# A minibinder on the nonpolar face of CheW

A valine on one strand of the chemotaxis protein CheW, from Rhodobacterales, lies where a loop and both helices of a 69-residue minibinder meet the target. Nothing described here has been made or assayed: structures and outcomes alike are computed.

Target sequence: MKLESLKQEAQITLVTMALGSQTLAIPASALREILDPLPVTRVPGAAPFVRHVVNVRGSVVPLANLKIALGITEDSVDERSRILVLELPLDGEPALVAIKADAVYEVATIETAGIERLPETASIWPPDFLIGLYKGPTGFVLLPDLPAIFSAQTAQVATA

Starting binder: HRKRRFRRRHSKFLLLFFDFIPKKYKNKKPRIKYINDDGEEVEKDIDELDFENMTWNQVEAILKALEAQ

A model of the two together, with the target as the first chain:
């Protein structure tokens, strides 16, 4: 979802989460479940971004490491970690994926007018990976473009 | 004969993922033994597997067998 499309609505409901020292937000409409950490099964030969799968009520759901895509190297204590099961539009169709958050904070409804785009020269992330950011109560909250991130990672399969 | 008792919805992203896995196995495609829906042991190349129609237990067993190789 691009910032222009997001701003067609006056408000958006987001779920905020920790990823290393970063605070990220995702649309609540994409979130299907929040789970405690589950046993994972490794996919041999898979790229680091999606190296595991999890069992979500019998469905095989890929577990992505969003830190890989965003260049986040910080680890945190797992006691607050959660698995977020998301439904994203991937390749024009809905798909279930999962990500691990170091913590899940809150659900917040914000004015979309407060979401800003960073200039390419100000962002360390690829410009296609960031919808924008907004000022939250404890600092800036980054709004990643999850479909764009997942699509970019599938175009770059295991290293040649 | 295999009767589809219920429809499993696996992520389409997972299917794309397995289509591109062979880079690790570029010299030799693994052959994988697993128990199909009829309870029979079958053996297939990794790129012949129909992950979309497998149960979690079948997928897990296959992935663990690949790891052991």
């Amino acid at each position: 979802m691009k910032l222009e499309s997001l701003k067609q609505e006056a408000q958006i409901t987001l779920v905020t989460m920790a990823l290393g020292s970063q605070t990220l937000a995702i649309p609540a409409s994409a979130l299907r479940e929040i789970l405690d950490p589950l046993p994972v099964t490794r996919v041999p030969g898979a790229a680091p971004f999606v190296r595991h799968v999890v069992n979500v009520r019998g469905s095989v759901v890929p577990l992505a490491n969003l830190k890989i895509a965003l260049g986040i190297t910080e680890d945190s204590v797992d006691e607050r970690s959660r698995i977020l099961v998301l439904e994203l539009p991937l390749d024009g169709e809905p798909a279930l994926v999962a990500i691990k958050a170091d913590a899940v904070y809150e659900v917040a409804t914000i004015e979309t007018a407060g979401i800003e785009r960073l200039p390419e020269t100000a962002s360390i992330w690829p410009p296609d990976f960031l919808i924008g950011l907004y000022k939250g109560p404890t600092g800036f909250v980054l709004l990643p473009d999850l479909p764009a991130i997942f699509s970019a990672q599938t175009a770059q399969v295991a290293t040649a | 004969h295999r009767k589809r008792r219920f429809r499993r919805r696996h992520s389409k992203f997972l299917l794309l993922f397995f289509d591109f896995i062979p880079k690790k196995y570029k010299n030799k495609k693994p052959r994988i033994k697993y128990i199909n829906d009829d309870g029979e042991e079958v053996e297939k190349d990794i790129d012949e597997l129909d992950f979309e129609n497998m149960t979690w237990n079948q997928v897990e067993a296959i992935l663990k067998a690949l790891e052991a190789q």

That valine is V60, touched by binder H10, L14, W56 and V59. The binder's first helix also covers target V43, V50 and P62, and its second runs past target T41 to P44. Each variant is compared with the parent sequence, the best design up to that point.

## L63V

Binder L63, in the second helix, rests against target T41 and V43. Shortening it to valine is predicted to impair binding severely. The variant has no reliable modelled position on CheW, so its contacts cannot be read. Valine may fall short of the target, and its β-branching suits a helix less well.

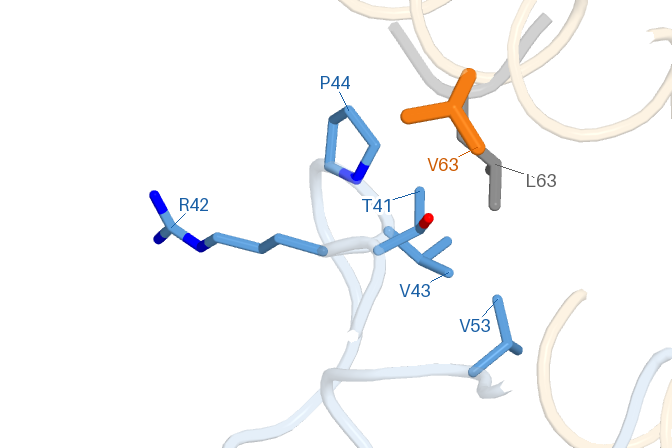
Binder change L63V near target T41 and V43, with the old side chain gray, the new one orange and target residues blue. Here and below, any dashes link polar atoms that lie close in one sampled model; the text goes by what most predictions agree on, which may be fewer bonds.

## E60G and L66V

In the second helix, binder E60 grazes target T41, and binder L66 lies against target P44. Together the changes are predicted to be highly damaging, and no dependable arrangement of the complex emerges. Both new residues are poorer helix formers than those they replace, a plausible cause, though their effects cannot be separated.

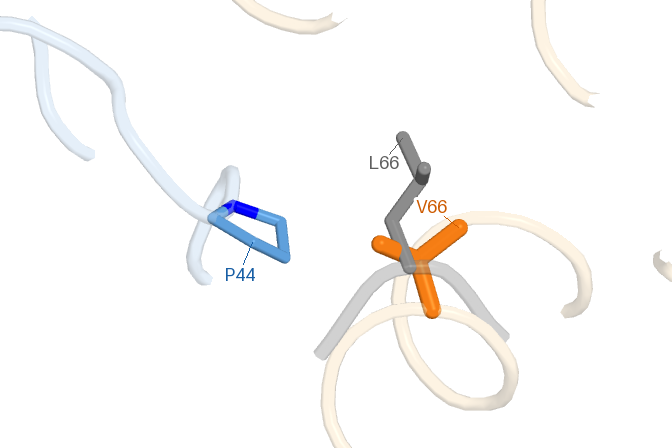
Binder change L66V beside target P44.

## F17I

Binder F17, in the first helix, covers target V43, A46 and V50. Isoleucine here is predicted to boost binding greatly, and this variant becomes the parent sequence.

I17 sits against target V50 and P62. Contacts also appear elsewhere: binder K12 makes a backbone hydrogen bond to target E93, binder F18 reaches target V53, and binder Y25 meets target P44. Gains spread so widely suggest that a smaller, still nonpolar side chain lets the whole helix settle more snugly.

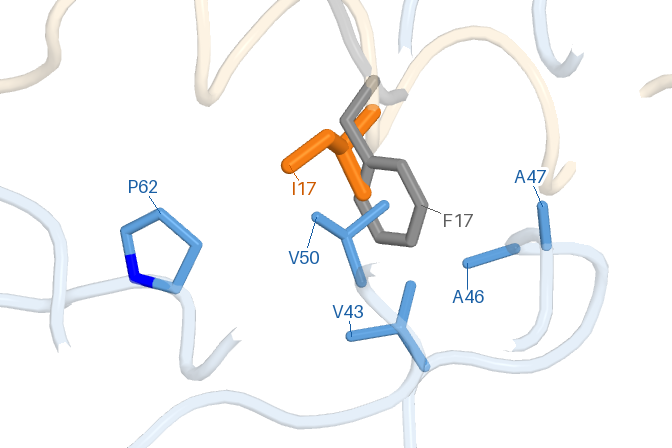
Binder change F17I among target V43, A46, V50 and P62.

## S11E and F20S

Binder S11, in the loop before the first helix, touches target A95, while binder F20 lies on target V157. Predicted binding is reduced when both change.

E11 adds contact with target L96 and a hydrogen bond to its backbone, and S20 bonds to the backbone of target G45 and A46. However, the V157 contact goes, as do binder K12's backbone bond and the contacts of binder F13 with target V50 and binder E67 with target R42. The new hydrogen bonds, which must compete with water, probably fail to repay these losses.

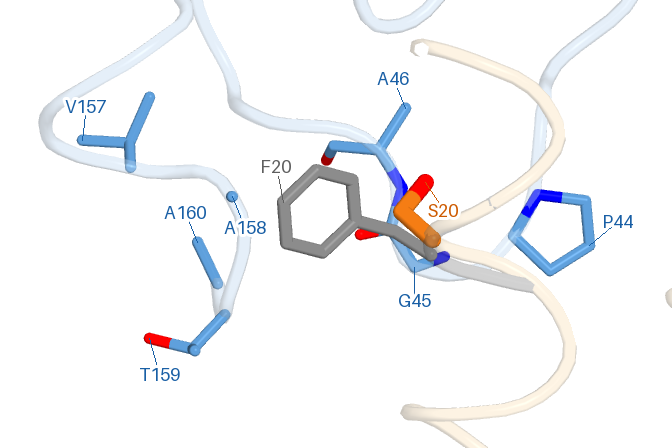
Binder change F20S near target G45, A46 and V157.

## K12R

Binder K12 leans on target E93 and makes a backbone hydrogen bond to it. With arginine, predicted binding is essentially unchanged, and the parent sequence keeps lysine. R12 retains the bond and lies against target D91, while binder F13 loses touch with target V50. Preserving both the charge and the backbone bond may explain the tolerance.

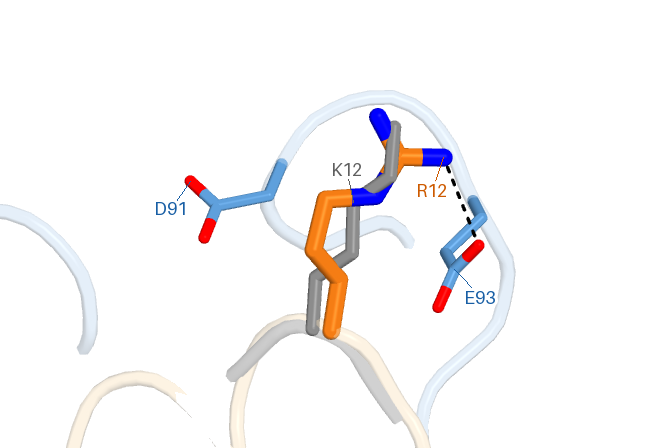
Binder change K12R beside target D91 and E93.

## L14W and K64H

Binder L14 sits on target V60 and P62, whereas binder K64 only brushes target T41. This pair of changes is predicted to destabilize the complex greatly, leaving the binder's placement uncertain. A bulky indole crowding the target strand is the likelier cause, but K64H may contribute.

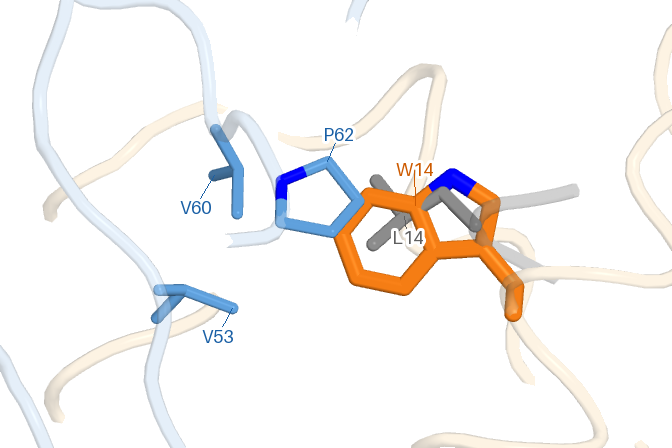
Binder change L14W near target V53, V60 and P62.

## F13Y

Binder F13 nestles among target V50, P62, L90, V97, F150 and T154. Adding a hydroxyl is predicted to be tolerated, without clear gain, so the change is not carried forward. Y13 keeps most of these neighbors and forms a hydrogen bond to T154, but it loses V50, and binder F20 parts from target V157. The gain and losses may roughly cancel.

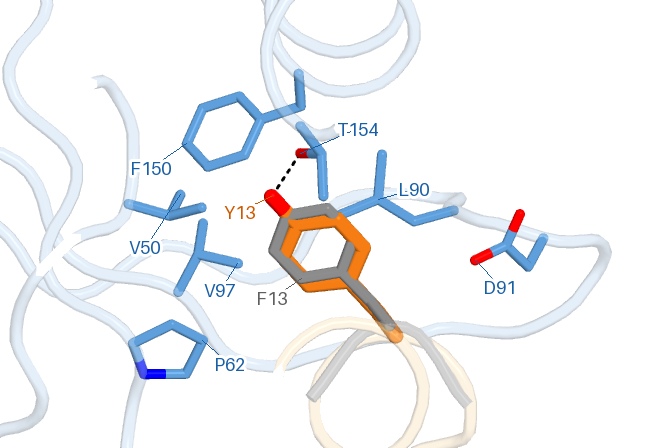
Binder change F13Y among target P62, L90, V97, F150 and T154.

## L14F and E60D

Binder L14 covers target V60 and P62, and binder E60 lies just within reach of target T41. Changing both is predicted to diminish binding sharply.

F14 keeps the same partners, D60 forms a hydrogen bond to T41, and binder W56 gains target G58, while binder E67 loses target R42. These contacts do not explain so large a drop. Together with the L14W variant, the result hints that position 14 accommodates aromatic rings poorly, although neither change is tested alone.

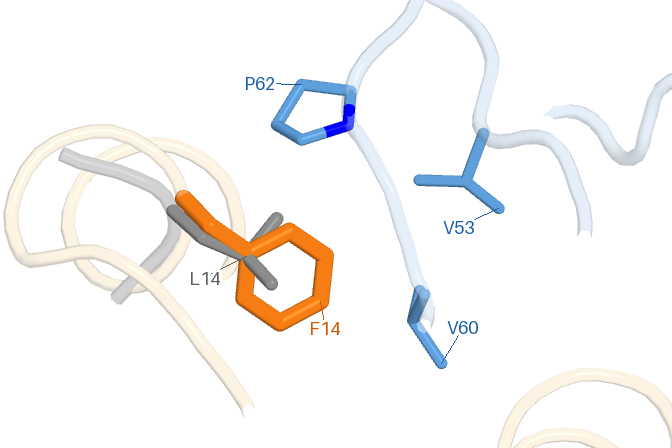
Binder change L14F near target V53, V60 and P62.

## K12Y and F20Y

In the first helix, binder K12 engages target E93 and binder F20 meets target V157. Tyrosine at both positions is predicted to impair binding heavily. No trustworthy model of the complex results. Either the loss of positive charge beside an acidic target residue or a hydroxyl in a nonpolar contact could be responsible.

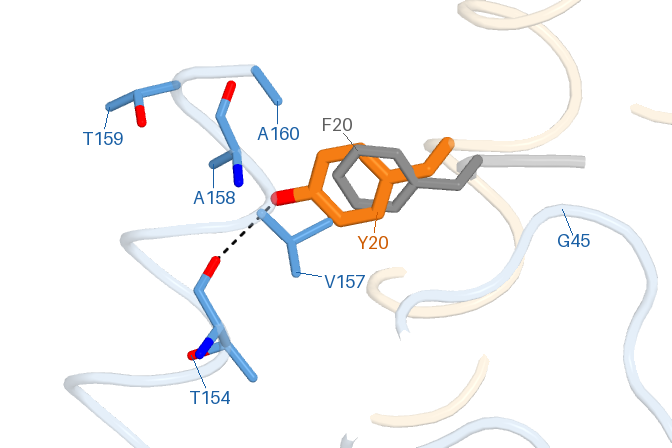
Binder change F20Y near target G45, T154 and V157.

## F18Y

Binder F18 lies against target V43 and V53. Tyrosine here is predicted to be severely damaging, and the binder no longer has a well-defined position. The only addition is a hydroxyl, which probably finds neither room nor a hydrogen-bond partner among the valine side chains. At binder position 13, by contrast, the same group can bond to target T154.

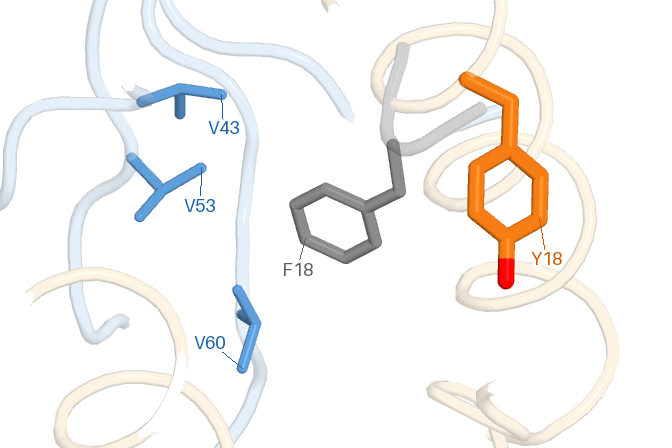
Binder change F18Y beside target V43, V53 and V60.

## E67W

Near the end of the second helix, binder E67 rests against target R42. Tryptophan is predicted to diminish binding. W67 nevertheless touches target R42 and P44 and forms a hydrogen bond to the R42 backbone, so the contacts do not account for the outcome. A large ring may simply be ill suited to this edge of the interface.

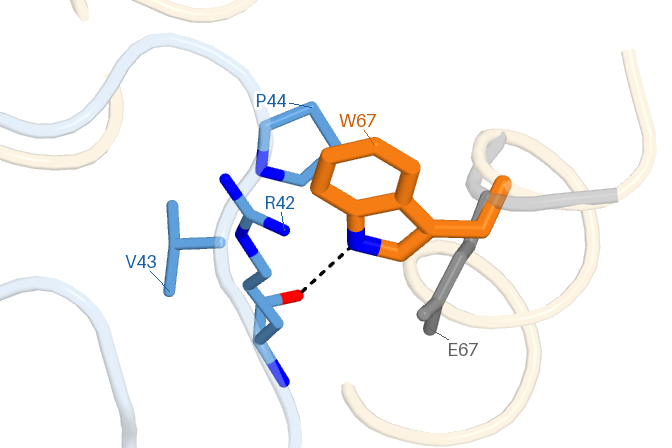
Binder change E67W beside target R42, V43 and P44.

## E67D

The same binder glutamate, next to target R42, now becomes aspartate. Predicted binding stays about level, and the parent sequence keeps E67. D67 forms a salt bridge with R42 and touches target P44. An exposed ion pair often yields little net benefit, because water already solvates both charges well, and that may apply here.

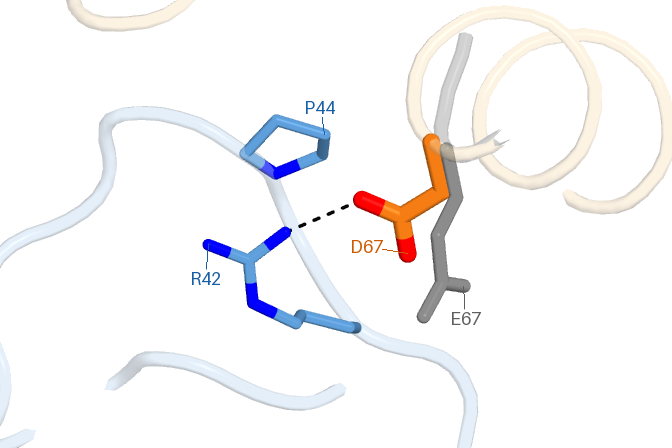
Binder change E67D beside target R42 and P44.

## I17R

Binder I17 fits against target V50 and P62. Arginine is predicted to destabilize the complex severely, with no convincing bound arrangement. A long, charged side chain would probably have to shed water here without finding a countercharge. Of the residues compared at this position, the compact nonpolar one fares best.

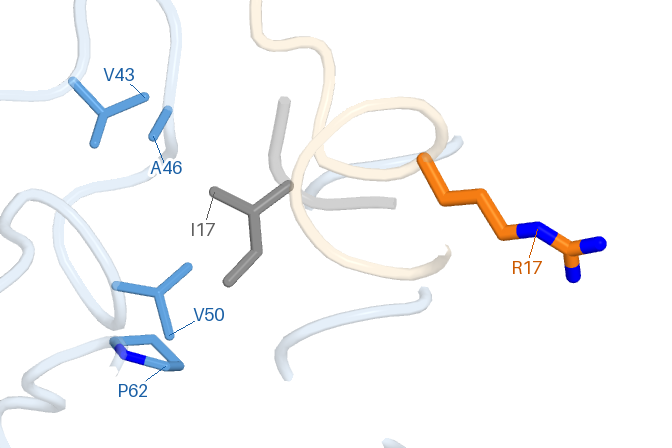
Binder change I17R, laid onto the parent sequence's pose, near target V43, A46, V50 and P62.

## W56F

Binder W56, in the second helix, spans target V53, V54, N55 and V60. The smaller ring of phenylalanine is predicted to impair binding. F56 keeps the other partners but no longer reaches V53, suggesting that the full breadth of the indole is useful across these strands.

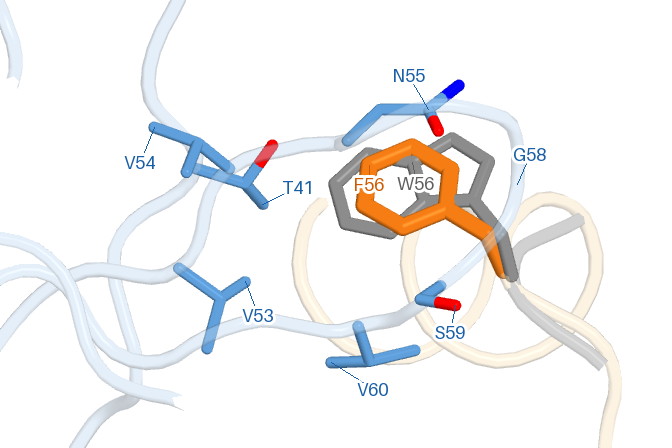
Binder change W56F near target V53, V54, N55 and V60.

## F20L and K23L

Binder F20 touches target V157, and binder K23 skims target A158. The two leucines are predicted to be tolerated, with binding much as before, and are not retained. L20 still meets V157, L23 has no persistent target partner, and binder E67 slips away from target R42. Position 20 apparently can do its job without an aromatic ring.

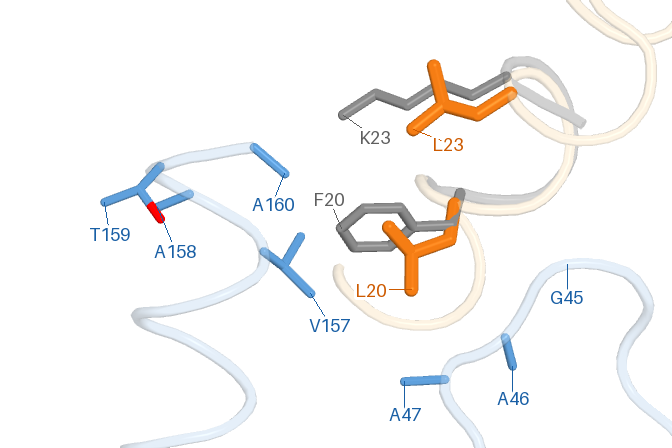
Binder changes F20L and K23L near target G45, A46, V157 and A158.

## Y25Q and E67M

Binder Y25 and E67 contact the same target loop, at P44 and R42 respectively. Predicted binding is greatly reduced by these changes, and the binder cannot be placed with confidence. Aromatic rings stack well on proline, so losing Y25 is a plausible cause, but a share for E67M cannot be excluded.

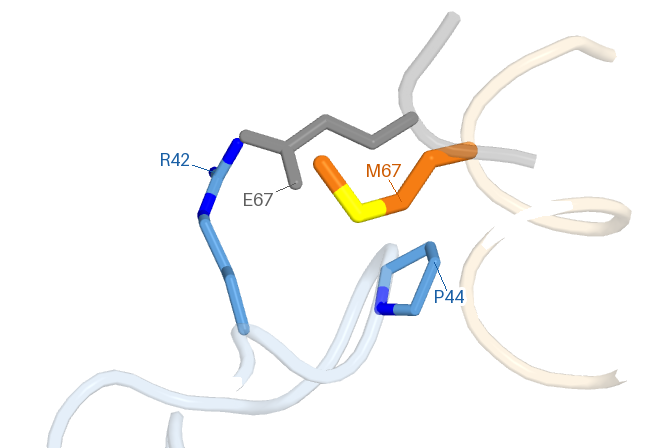
Binder change E67M beside target R42 and P44.

## H10L and L16R

Binder H10 touches target V60 from the loop, while binder L16, in the first helix, makes only glancing contact with target T154. The combination is predicted to improve binding, and both changes enter the parent sequence.

L10 stays on V60, and R16 forms a salt bridge with target D91. Binder F13 loses target V50, and binder E67 loses target R42. Leucine may match the valine better than histidine does, and arginine may give a little-used position a charged partner. Neither can be credited alone.

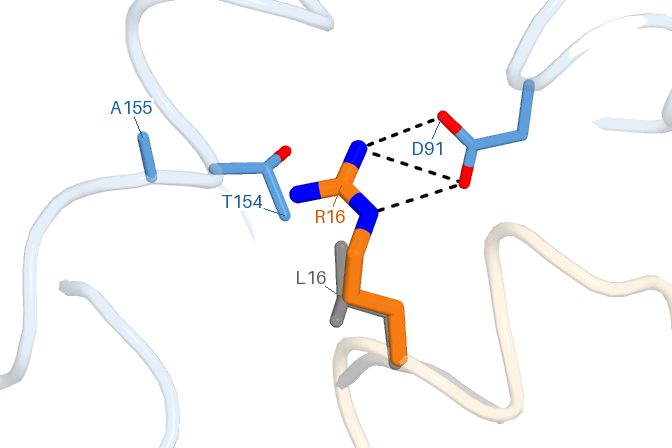
Binder change L16R near target D91, T154 and A155.

## L14Q and I21P

In the new parent sequence, binder L14 lies on target V60 and P62, and binder I21 on target V43. Replacing both is predicted to be very damaging, and the modelled binder finds no reliable seat. Glutamine brings a polar amide to a nonpolar patch, while proline removes a backbone hydrogen-bond donor from the helix. Either might be enough.

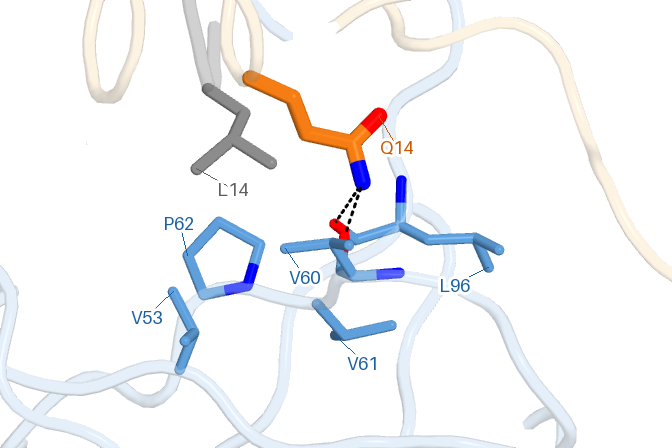
Binder change L14Q near target V53, V60, P62 and L96.

## The final design

The best design carries F17I, H10L and L16R, and its predicted binding is greatly improved over the start, with a confidently modelled interface.

Final binder: HRKRRFRRRLSKFLLRIFDFIPKKYKNKKPRIKYINDDGEEVEKDIDELDFENMTWNQVEAILKALEAQ

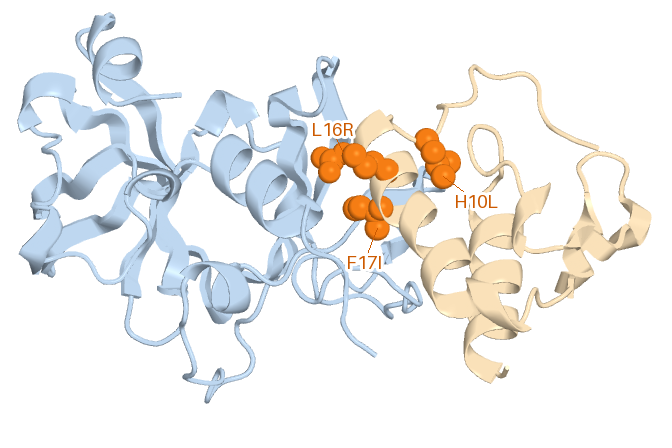
The final complex, with CheW pale blue, the binder pale orange and the side chains that differ from the start as orange spheres.

## What CheW wants from a binder

The predictions favor a closely fitted nonpolar face on the binder's first helix. Phenylalanine or tyrosine suits position 13, among target P62, L90, V97, F150 and T154. Leucine at 14 covers target V60 and P62, isoleucine at 17 fits target V50 and P62, and phenylalanine at 18 meets target V43 and V53. On the second helix reach appears to matter: tryptophan is favored over phenylalanine at 56, and leucine strongly over valine at 63.

Around this core, the evidence comes mostly from paired changes. It favors binder L10 on target V60 together with binder R16 near target D91, phenylalanine or leucine at 20 against target V157, and keeping binder Y25 on target P44. Lysine and arginine serve about equally at binder position 12, as do glutamate and aspartate at 67.

The predictions argue against arginine at binder position 17, a hydroxyl on the ring at 18 and tryptophan at 67. Less directly, they disfavor aromatic or polar residues at 14 and glycine or proline within the helices. Added hydrogen bonds do not by themselves signal better predicted binding on this surface, where the fit of the nonpolar side chains appears to count most.